The binder, an antibody Fv, covered a helical face of the Hpt domain protein from Rhodobacterales. This surface was rich in glutamates, with leucines, alanines and other side chains set among them.

Target sequence: MIDWPRVAELRDEIGVTEFDEVVPLFLQEVEATIADLPLRLHSAPETEAALHSLRGSALNLGFSAFAAICDDYEKTASAGDTAGIDMTLIAGLYEQSREAFLRDLPNQIAA

Starting design: VH: QVQLVQSGAEVKKPGASVKVSCKASGYKFKLYNMHWVRQAPGQGLEWMGYIFPKKGFTKYNEKFKGKATMTSDTSASTAYMELSSLRSDDTAVYYCARNDILFTGFDYWGQGTTVTVSS VL: DIVMTQSPSTLSASVGDRVTITCKASQSIFLRLAWYQQKPGKAPKLLISDASRLQSGVPSRFSGSGSGTEFTLTISSLQPDDFATYFCQQHFIFSSTFGQGTKLEIK

A model of the two together, with the target as the first chain:
């Protein structure tokens, strides 16, 4: 679900203070993009661009399972198919990743 | 230190427009969603929508689409909500509210702006 | 839209009582549930976020629980300051909806 080694690596590279500021920014951008995505499903290029952005932000947060579904749907949109994109699956997997991340973050990166 | 200060009460006639302001201080304004919530007299809370100032993204409750317009001025740390074509049932207190940084709830609220629409 | 249903609509209780307010969602909202307290003429105040996370400065007699579709707010021992109206709110990604409110009155 969460790539904790990647999360810890990022925190070590940028420092605790910067990490505490960056995480909320990624969560804000991811949630805003997911909320907007249904309005873009009429356009395969716009859908592809949104999913590409979601995948990038998800990888930065270590949301490996969510990033994988974003990558799969990005490929589907690249082929011109947006009807097969399951917004319930995207939203649900994001929520599960967010819950696991926020619940376990203090324990996983406590030094 | 986080504070949201709204513009004063408004009395309007049907068909007019009103623009409510919400000035933020004590935090990085552009990084937080700003929501708008209305409360008609004696009624509960009704979510109207939000703006994300950094990107200009807006999301409206479908009930208010075409009725409300949410904008922001990041240089002034101020969010705006404009209501058009006012009717008597638009009489309410209108709140701005900041979403928590972790998107778990609205952690700071403005004091409310009473908009009264009467002929 | 996700409908949020609070019960009871009105609750009478005495200082020192334990009270519970329930909020039900029409579909799963995971943990995306907040509780607010509102006193007459004032803006709502956030008490609980993410179903159970107590906000800073909120007394520990307030607690929240639940997940999915059913959530509770509990006040373990009522104080005079706790007589107010309480709202739940879902804030799942696509929209937000408030419950209709529960008025907590002194008995």
């Amino acid at each position: 679900m969460i790539d904790w080694p990647r999360v810890a690596e990022l925190r070590d590279e940028i420092g605790v203070t910067e990490f505490d500021e960056v995480v909320p920014l990624f969560l804000q951008e991811v949630e805003a993009t997911i909320a907007d995505l249904p309005l873009r499903l009429h356009s395969a290029p716009e859908t592809e661009a949104a999913l590409h952005s979601l995948r990038g932000s998800a990888l930065n947060l270590g949301f490996s399972a969510f990033a994988a579904i974003c990558d799969d749907y990005e490929k589907t949109a690249s082929a011109g198919d947006t009807a097969g994109i399951d917004m319930t699956l995207i939203a649900g997997l994001y929520e599960q990743s967010r819950e696991a991340f926020l619940r376990d973050l203090p324990n996983q990166i406590a030094a | 230190q986080v504070q949201l200060v709204q513009s004063g009460a408004e009395v309007k006639k049907p068909g007019a427009s009103v623009k409510v302001s919400c000035k933020a201080s004590g935090y990085k304004f552009k990084l937080y969603n700003m929501h708008w919530v209305r409360q008609a007299p004696g009624q509960g809370l009704e979510w109207m929508g939000y703006i994300f100032p950094k990107k200009g993204f807006t999301k409206y409750n479908e009930k208010f689409k075409g009725k409300a317009t949410m904008t922001s001025d990041t240089s002034a740390s101020t969010a705006y909500m404009e209501l058009s074509s006012l009717r008597s049932d638009d009489t309410a207190v209108y709140y701005c509210a900041r979403n928590d940084i972790l998107f778990t709830g609205f952690d700071y609220w403005g004091q409310g702006t009473t908009v009264t629409v009467s002929s | 839209d996700i409908v949020m249903t609070q019960s009871p609509s009105t609750l009478s209780a005495s200082v020192g009582d334990r009270v519970t307010i329930t909020c039900k969602a029409s579909q799963s909202i995971f943990l995306r549930l907040a509780w607010y307290q509102q006193k007459p003429g004032k803006a709502p105040k956030l008490l609980i976020s993410d179903a159970s996370r107590l906000q800073s400065g909120v007394p520990s007699r307030f607690s929240g629980s639940g997940s999915g579709t059913e959530f509770t707010l509990t006040i373990s021992s009522l104080q005079p300051d706790d007589f107010a109206t309480y709202f739940c709110q879902q804030h799942f990604i696509f929209s937000s909806t408030f419950g209709q409110g529960t008025k907590l009155e002194i008995k």

The structures and binding effects described here all came from prediction, and none was measured at the bench. Binder residues are marked HC (heavy chain) or LC (light chain), and unmarked residues belong to the target. Numbering is sequential along each chain and follows no antibody scheme. Each mutation was made on the template, meaning the best design up to that point.

## Design 1: LC p.Phe94Leu

Here LC p.Phe94Leu raised predicted binding. The phenylalanine in CDR-L3 had rested against Ile34, Ala35, Pro38, Met87 and Ala91, whereas the leucine settled on a different patch, formed by Gln28, Glu31 and Ala32. HC Phe52 gained contact with Leu25, while LC Phe92 and LC Ile93 left Ala91. The smaller side chain seemed to let the whole binder seat differently. This design became the template.

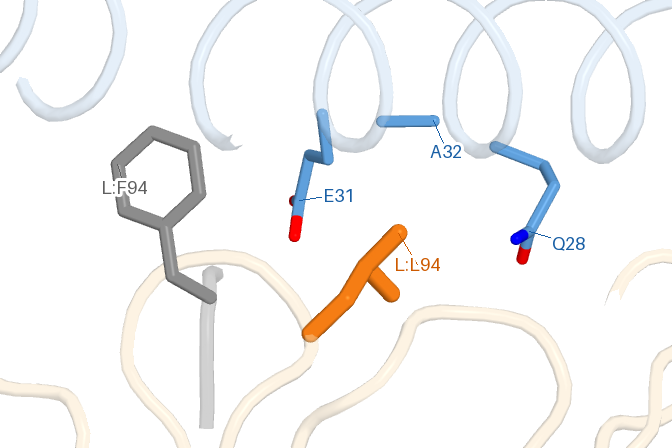
LC p.Phe94Leu by Gln28, Glu31 and Ala32, with the old binder laid onto the new pose (old side chain gray, new one orange, target residues blue). These views use one predicted model apiece and draw its polar contacts as dashes; a bond that most other predictions lack is treated as absent in the text.

## Design 2: HC p.Leu31Ile

Carrying HC p.Leu31Ile, the binder was predicted to bind much like the template. Both isomers lay against Glu21 from CDR-H1, so the position of the branch appeared to matter little. The mutation was not kept.

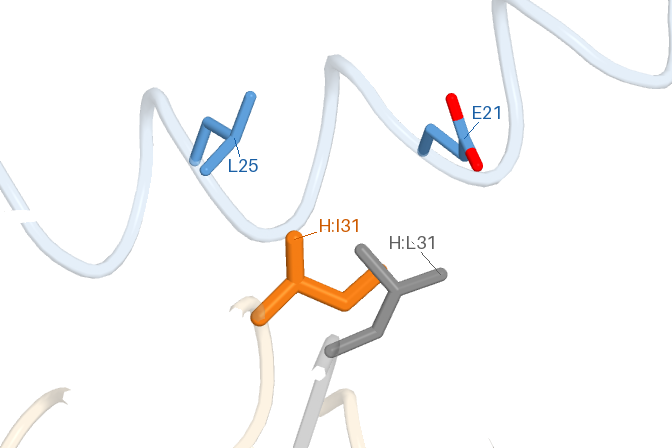
HC p.Leu31Ile with Glu21 and Leu25.

## Design 3: LC p.Phe30Met

The LC p.Phe30Met variant was computed to bind far less strongly. The CDR-L1 ring had covered Gly92 and Glu95, and with methionine the binder could not be placed reliably. Glycine leaves a shallow spot on a helix, which a flat, rigid ring probably covered better than a flexible chain. The template kept its phenylalanine.

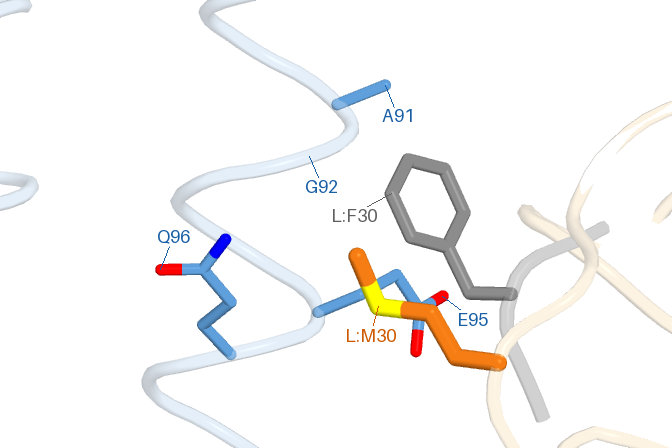
LC p.Phe30Met with Ala91, Gly92, Glu95 and Gln96.

## Design 4: HC p.Phe103Ile

Here HC p.Phe103Ile greatly raised modelled binding. The CDR-H3 phenylalanine had pressed on Leu27, Gln28 and Glu31, but the isoleucine only grazed Arg98, and HC Ile101 took over the vacated patch. The salt bridge from HC Lys55 to Glu29 was lost, as was the contact between HC Leu102 and target Leu102. The gain may therefore have been indirect, with removal of the ring admitting a neighbour that fitted better. This design became the template.

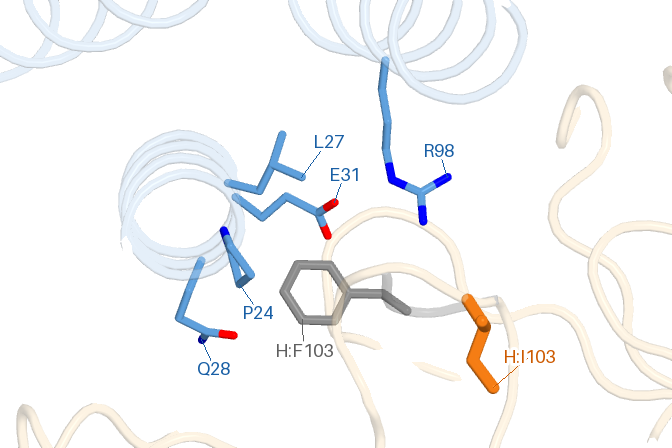
HC p.Phe103Ile with Pro24, Leu27, Gln28, Glu31 and Arg98.

## Design 5: LC p.Arg32Leu

Carrying LC p.Arg32Leu, the binder was predicted to bind worse than the template. The CDR-L1 arginine had formed salt bridges with Glu31 and Glu95, despite lying near the positive Arg98. Leucine still touched Glu95 but could not pair with either acid, and LC Leu31 came off Glu99. HC Lys55 regained Glu29 and HC Leu102 regained target Leu102, apparently too little to compensate. The arginine stayed.

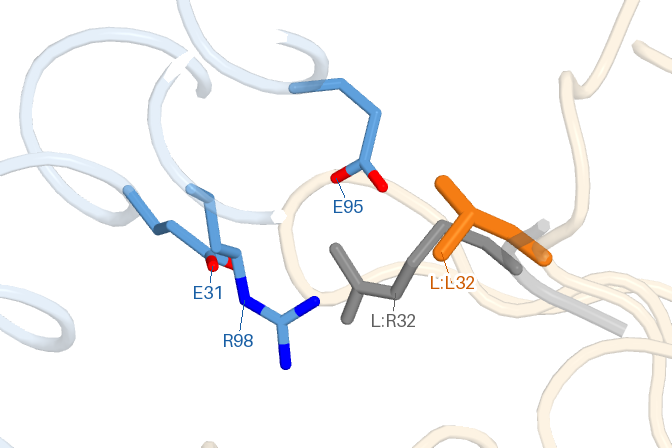
LC p.Arg32Leu with Glu31, Glu95 and Arg98.

## Design 6: HC p.Leu102Ile

The HC p.Leu102Ile variant was expected to bind less strongly. This CDR-H3 residue kept its backbone hydrogen bond to Arg98, but its side chain traded Pro24 for target Leu102. The bridge from HC Lys55 to Glu29 also returned. Branching next to the backbone may have prevented a useful fit against the proline ring. The template was unchanged.

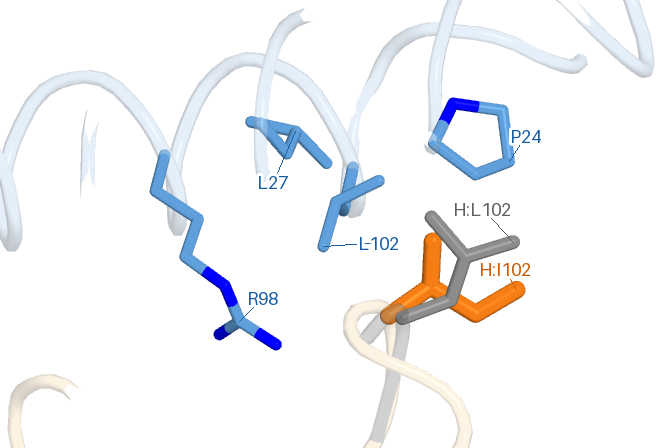
HC p.Leu102Ile with target Pro24, Leu27, Arg98 and Leu102.

## Design 7: LC p.Ile93Ser

Here LC p.Ile93Ser lowered predicted binding. The CDR-L3 isoleucine had nestled among Glu31, Ile34, Ala35 and Tyr94, while serine merely brushed Glu31 and Ala35. LC Phe92 lost Ala91, although LC Asp50 gained a salt bridge to Arg98. A small polar side chain probably left this largely nonpolar patch underfilled. The mutation was dropped.

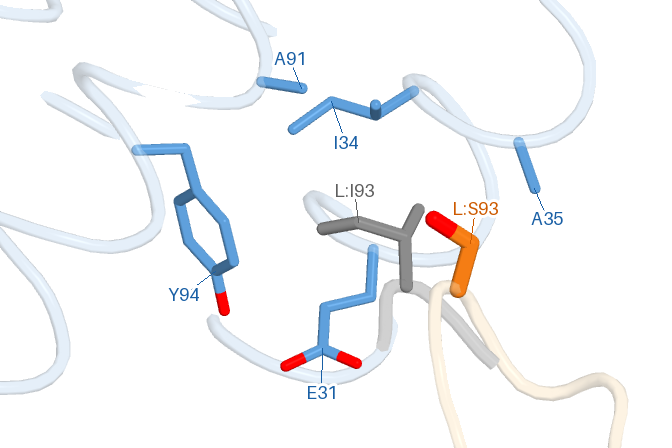
LC p.Ile93Ser with Glu31, Ile34, Ala35, Ala91 and Tyr94.

## Design 8: LC p.Arg32Trp

Carrying LC p.Arg32Trp, the binder was computed to bind far worse than the template. No trustworthy pose emerged, so the new contacts were unknown. Tryptophan lacked the charge that had paired with Glu31 and Glu95, as leucine had, and its bulk may explain the heavier penalty. The template stood.

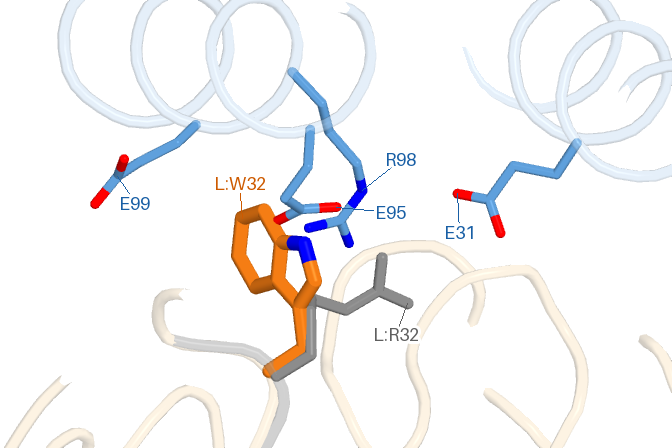
LC p.Arg32Trp laid onto the earlier design's pose, with Glu31, Glu95, Arg98 and Glu99.

## Design 9: HC p.Lys28Asn

The HC p.Lys28Asn variant was predicted to bind about as strongly as the template. The CDR-H1 lysine had formed a salt bridge with Glu21, and asparagine made no lasting contact. That bridge seemed to be worth little, as is common when water competes for both charges. The mutation was not carried forward.

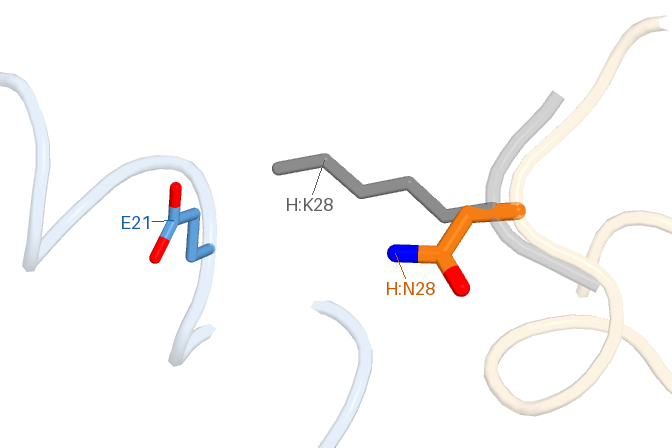
HC p.Lys28Asn with Glu21.

## Design 10: HC p.Tyr50Pro

Here HC p.Tyr50Pro kept modelled binding roughly steady. The CDR-H2 tyrosine had only skimmed Gln28 and Ala32, and proline had no stable partner. Elsewhere, HC Leu31 met Glu21 and HC Lys55 bridged to Glu29, while HC Asn33 lost its hydrogen bond to Gln28, HC Phe52 left Leu25 and HC Leu102 left Pro24. These changes may have cancelled out. The tyrosine was retained.

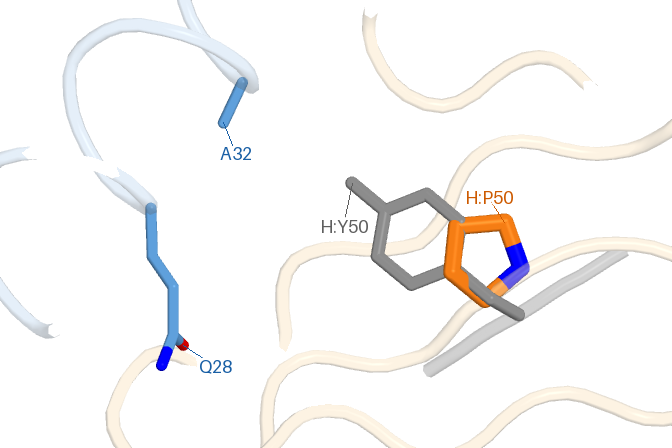
HC p.Tyr50Pro with Gln28 and Ala32.

## Design 11: HC p.Asn33Lys

Carrying HC p.Asn33Lys, the binder was expected to bind far worse than the template. The CDR-H1 asparagine had hydrogen bonded to Gln28, whereas lysine made only glancing contact with Gln28 and Glu31. New contacts of HC Leu31 with Glu21 and LC Leu94 with Ala35 did not rescue it. Design 10 had lost the same hydrogen bond at no clear cost, so the likelier problem was accommodating a long, charged side chain without a salt bridge. The asparagine stayed.

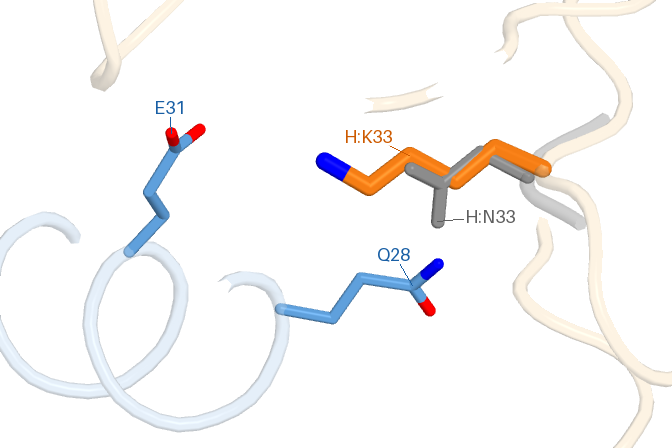
HC p.Asn33Lys with Gln28 and Glu31.

## Design 12: LC p.Leu94Lys

The LC p.Leu94Lys variant was predicted to bind far less strongly. Leucine had lain against Glu31 and Ala32, and the lysine complex was too uncertain to interpret. Despite the nearby acid, the site probably called for nonpolar packing, where shielding a charge from water would be costly. The template kept its leucine.

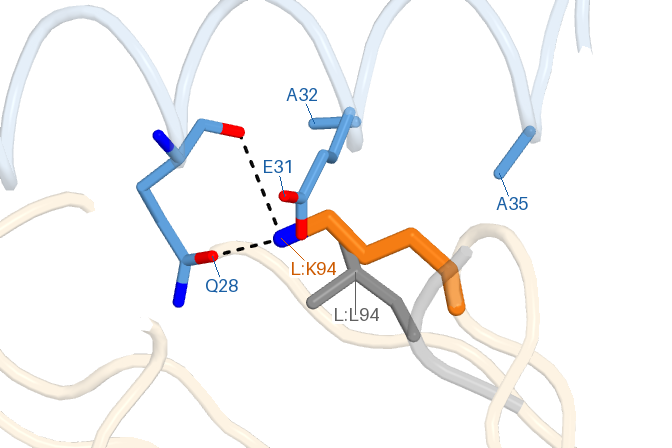
LC p.Leu94Lys with Gln28, Glu31, Ala32 and Ala35.

## Design 13: HC p.Lys59Phe

Here HC p.Lys59Phe left computed binding about level. The CDR-H2 lysine had scarcely reached Ala35, and phenylalanine sat more fully against it. An alanine offers little surface to bury, which may be why the closer contact brought no clear benefit. The mutation was set aside.

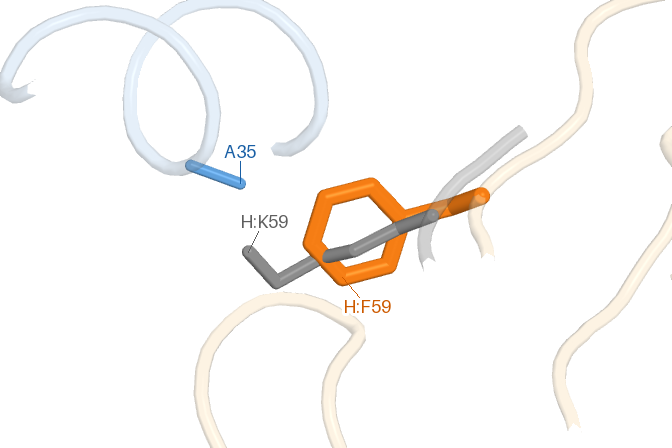
HC p.Lys59Phe with Ala35.

## Design 14: HC p.Phe57Arg

Carrying HC p.Phe57Arg, the binder was predicted to bind better than the template. The CDR-H2 phenylalanine had simply leaned on Ala32. Arginine preserved that contact and added a hydrogen bond to Gln28 and a salt bridge to Glu29, which also paired with HC Lys55 again. A hydrocarbon stem ending in a charged group seemed well matched to an alanine with polar and acidic neighbours. This design became the template.

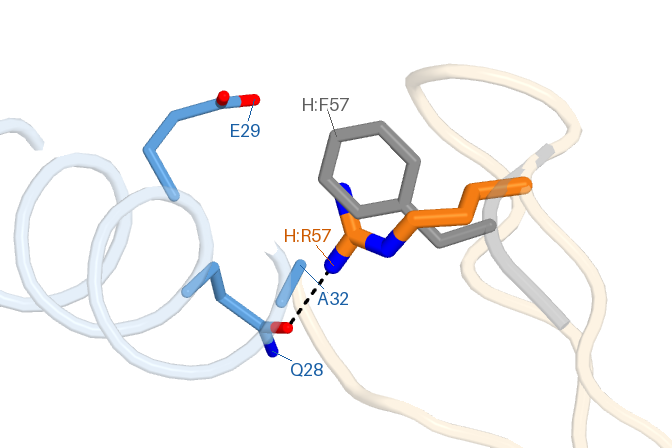
HC p.Phe57Arg with Gln28, Glu29 and Ala32.

## Design 15: HC p.Ile103Val

The HC p.Ile103Val variant was modelled as binding about as strongly as the template. Like isoleucine, valine came only to the edge of Arg98. This supported the idea that design 4 had benefited from losing the ring more than from gaining isoleucine. The template was unchanged.

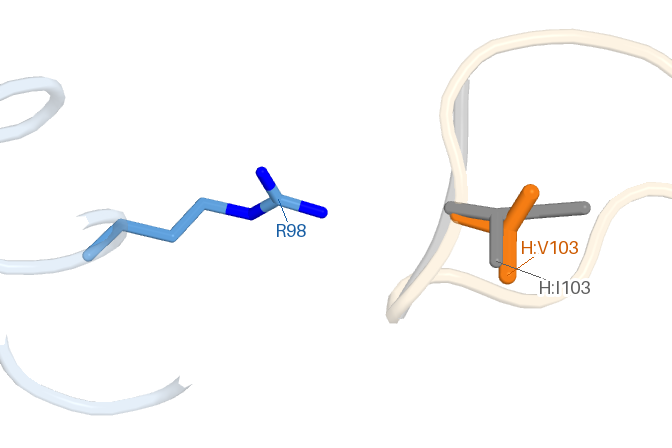
HC p.Ile103Val with Arg98.

## Design 16: LC p.Arg32Glu

Here LC p.Arg32Glu lowered predicted binding. Reversing the charge created a salt bridge with Arg98, but gave up those with Glu31 and Glu95 and set an acid against Glu95. HC Leu102 also regained target Leu102. On balance, this mixed cluster of charges appeared to prefer a positive partner. The arginine was retained.

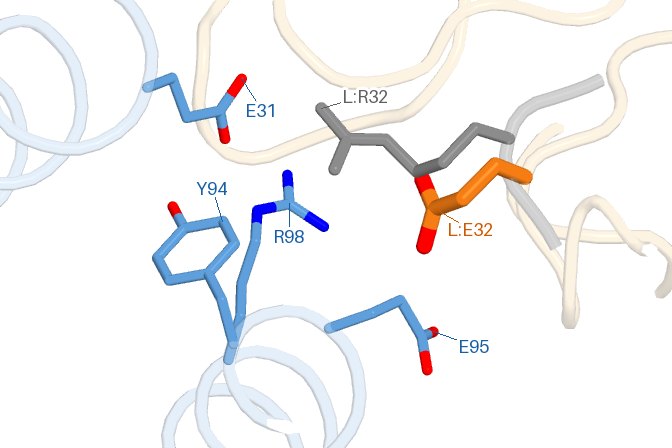
LC p.Arg32Glu with Glu31, Tyr94, Glu95 and Arg98.

## Design 17: HC p.Ile101Phe

Carrying HC p.Ile101Phe, the binder was computed to bind far worse than the template. The isoleucine had fitted against Pro24, Leu27 and Gln28 while its backbone hydrogen bonded to Arg98. Phenylalanine exchanged Pro24 for Glu31, and both it and HC Leu102 lacked their backbone bonds to Arg98. The larger ring probably pushed CDR-H3 out of register. The mutation was dropped.

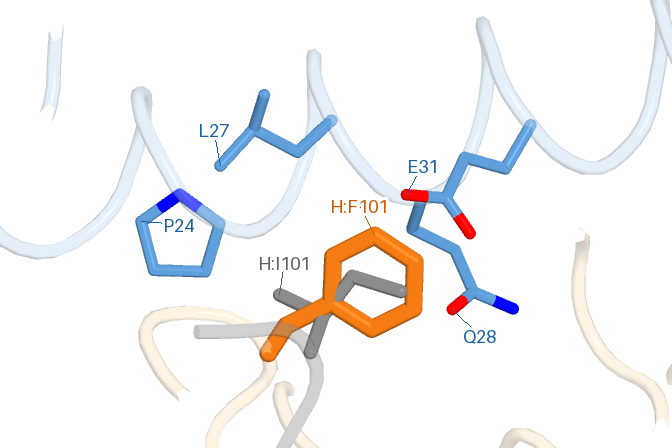
HC p.Ile101Phe with Pro24, Leu27, Gln28 and Glu31.

## The final template

Design 14 was the best overall, combining LC p.Phe94Leu, HC p.Phe103Ile and HC p.Phe57Arg. It was predicted to bind far better than the starting design, and its interface was modelled with confidence.

Final design: VH: QVQLVQSGAEVKKPGASVKVSCKASGYKFKLYNMHWVRQAPGQGLEWMGYIFPKKGRTKYNEKFKGKATMTSDTSASTAYMELSSLRSDDTAVYYCARNDILITGFDYWGQGTTVTVSS VL: DIVMTQSPSTLSASVGDRVTITCKASQSIFLRLAWYQQKPGKAPKLLISDASRLQSGVPSRFSGSGSGTEFTLTISSLQPDDFATYFCQQHFILSSTFGQGTKLEIK

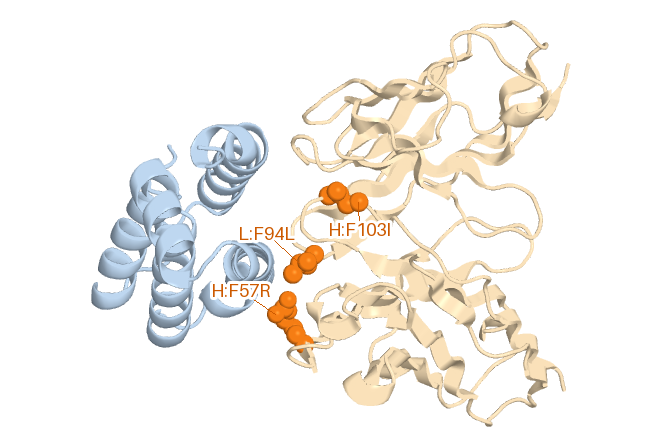
The whole final complex, with the target pale blue, the binder pale orange and the side chains that differ from the start as orange spheres.

## What the target asked of a binder

The predictions favored medium-sized aliphatic side chains along the helical stretch from Pro24 to Ala35, supplied by HC Ile101, HC Leu102, LC Ile93 and LC Leu94. Isoleucine or valine at HC 103 appeared to leave room for HC Ile101, and the CDR-H3 backbone held Arg98. Phenylalanine fared worse at HC 101, HC 103 and LC 94, yet was strongly preferred to methionine at LC 30, over Gly92.

Positive charge was favored where arginine could both pack and pair with an acid: LC Arg32 with Glu31 and Glu95, and HC Arg57 with Glu29. Beside Gln28, the short, neutral HC Asn33 was preferred. The mutations tried at HC 28, 31, 50 and 59 made little difference.

The predictions argued against adding lysine at HC 33 or LC 94, however acidic the surroundings. They also disfavored removing or reversing the charge of LC Arg32, moving the branch of HC Leu102, and shrinking LC Ile93 to a small polar residue.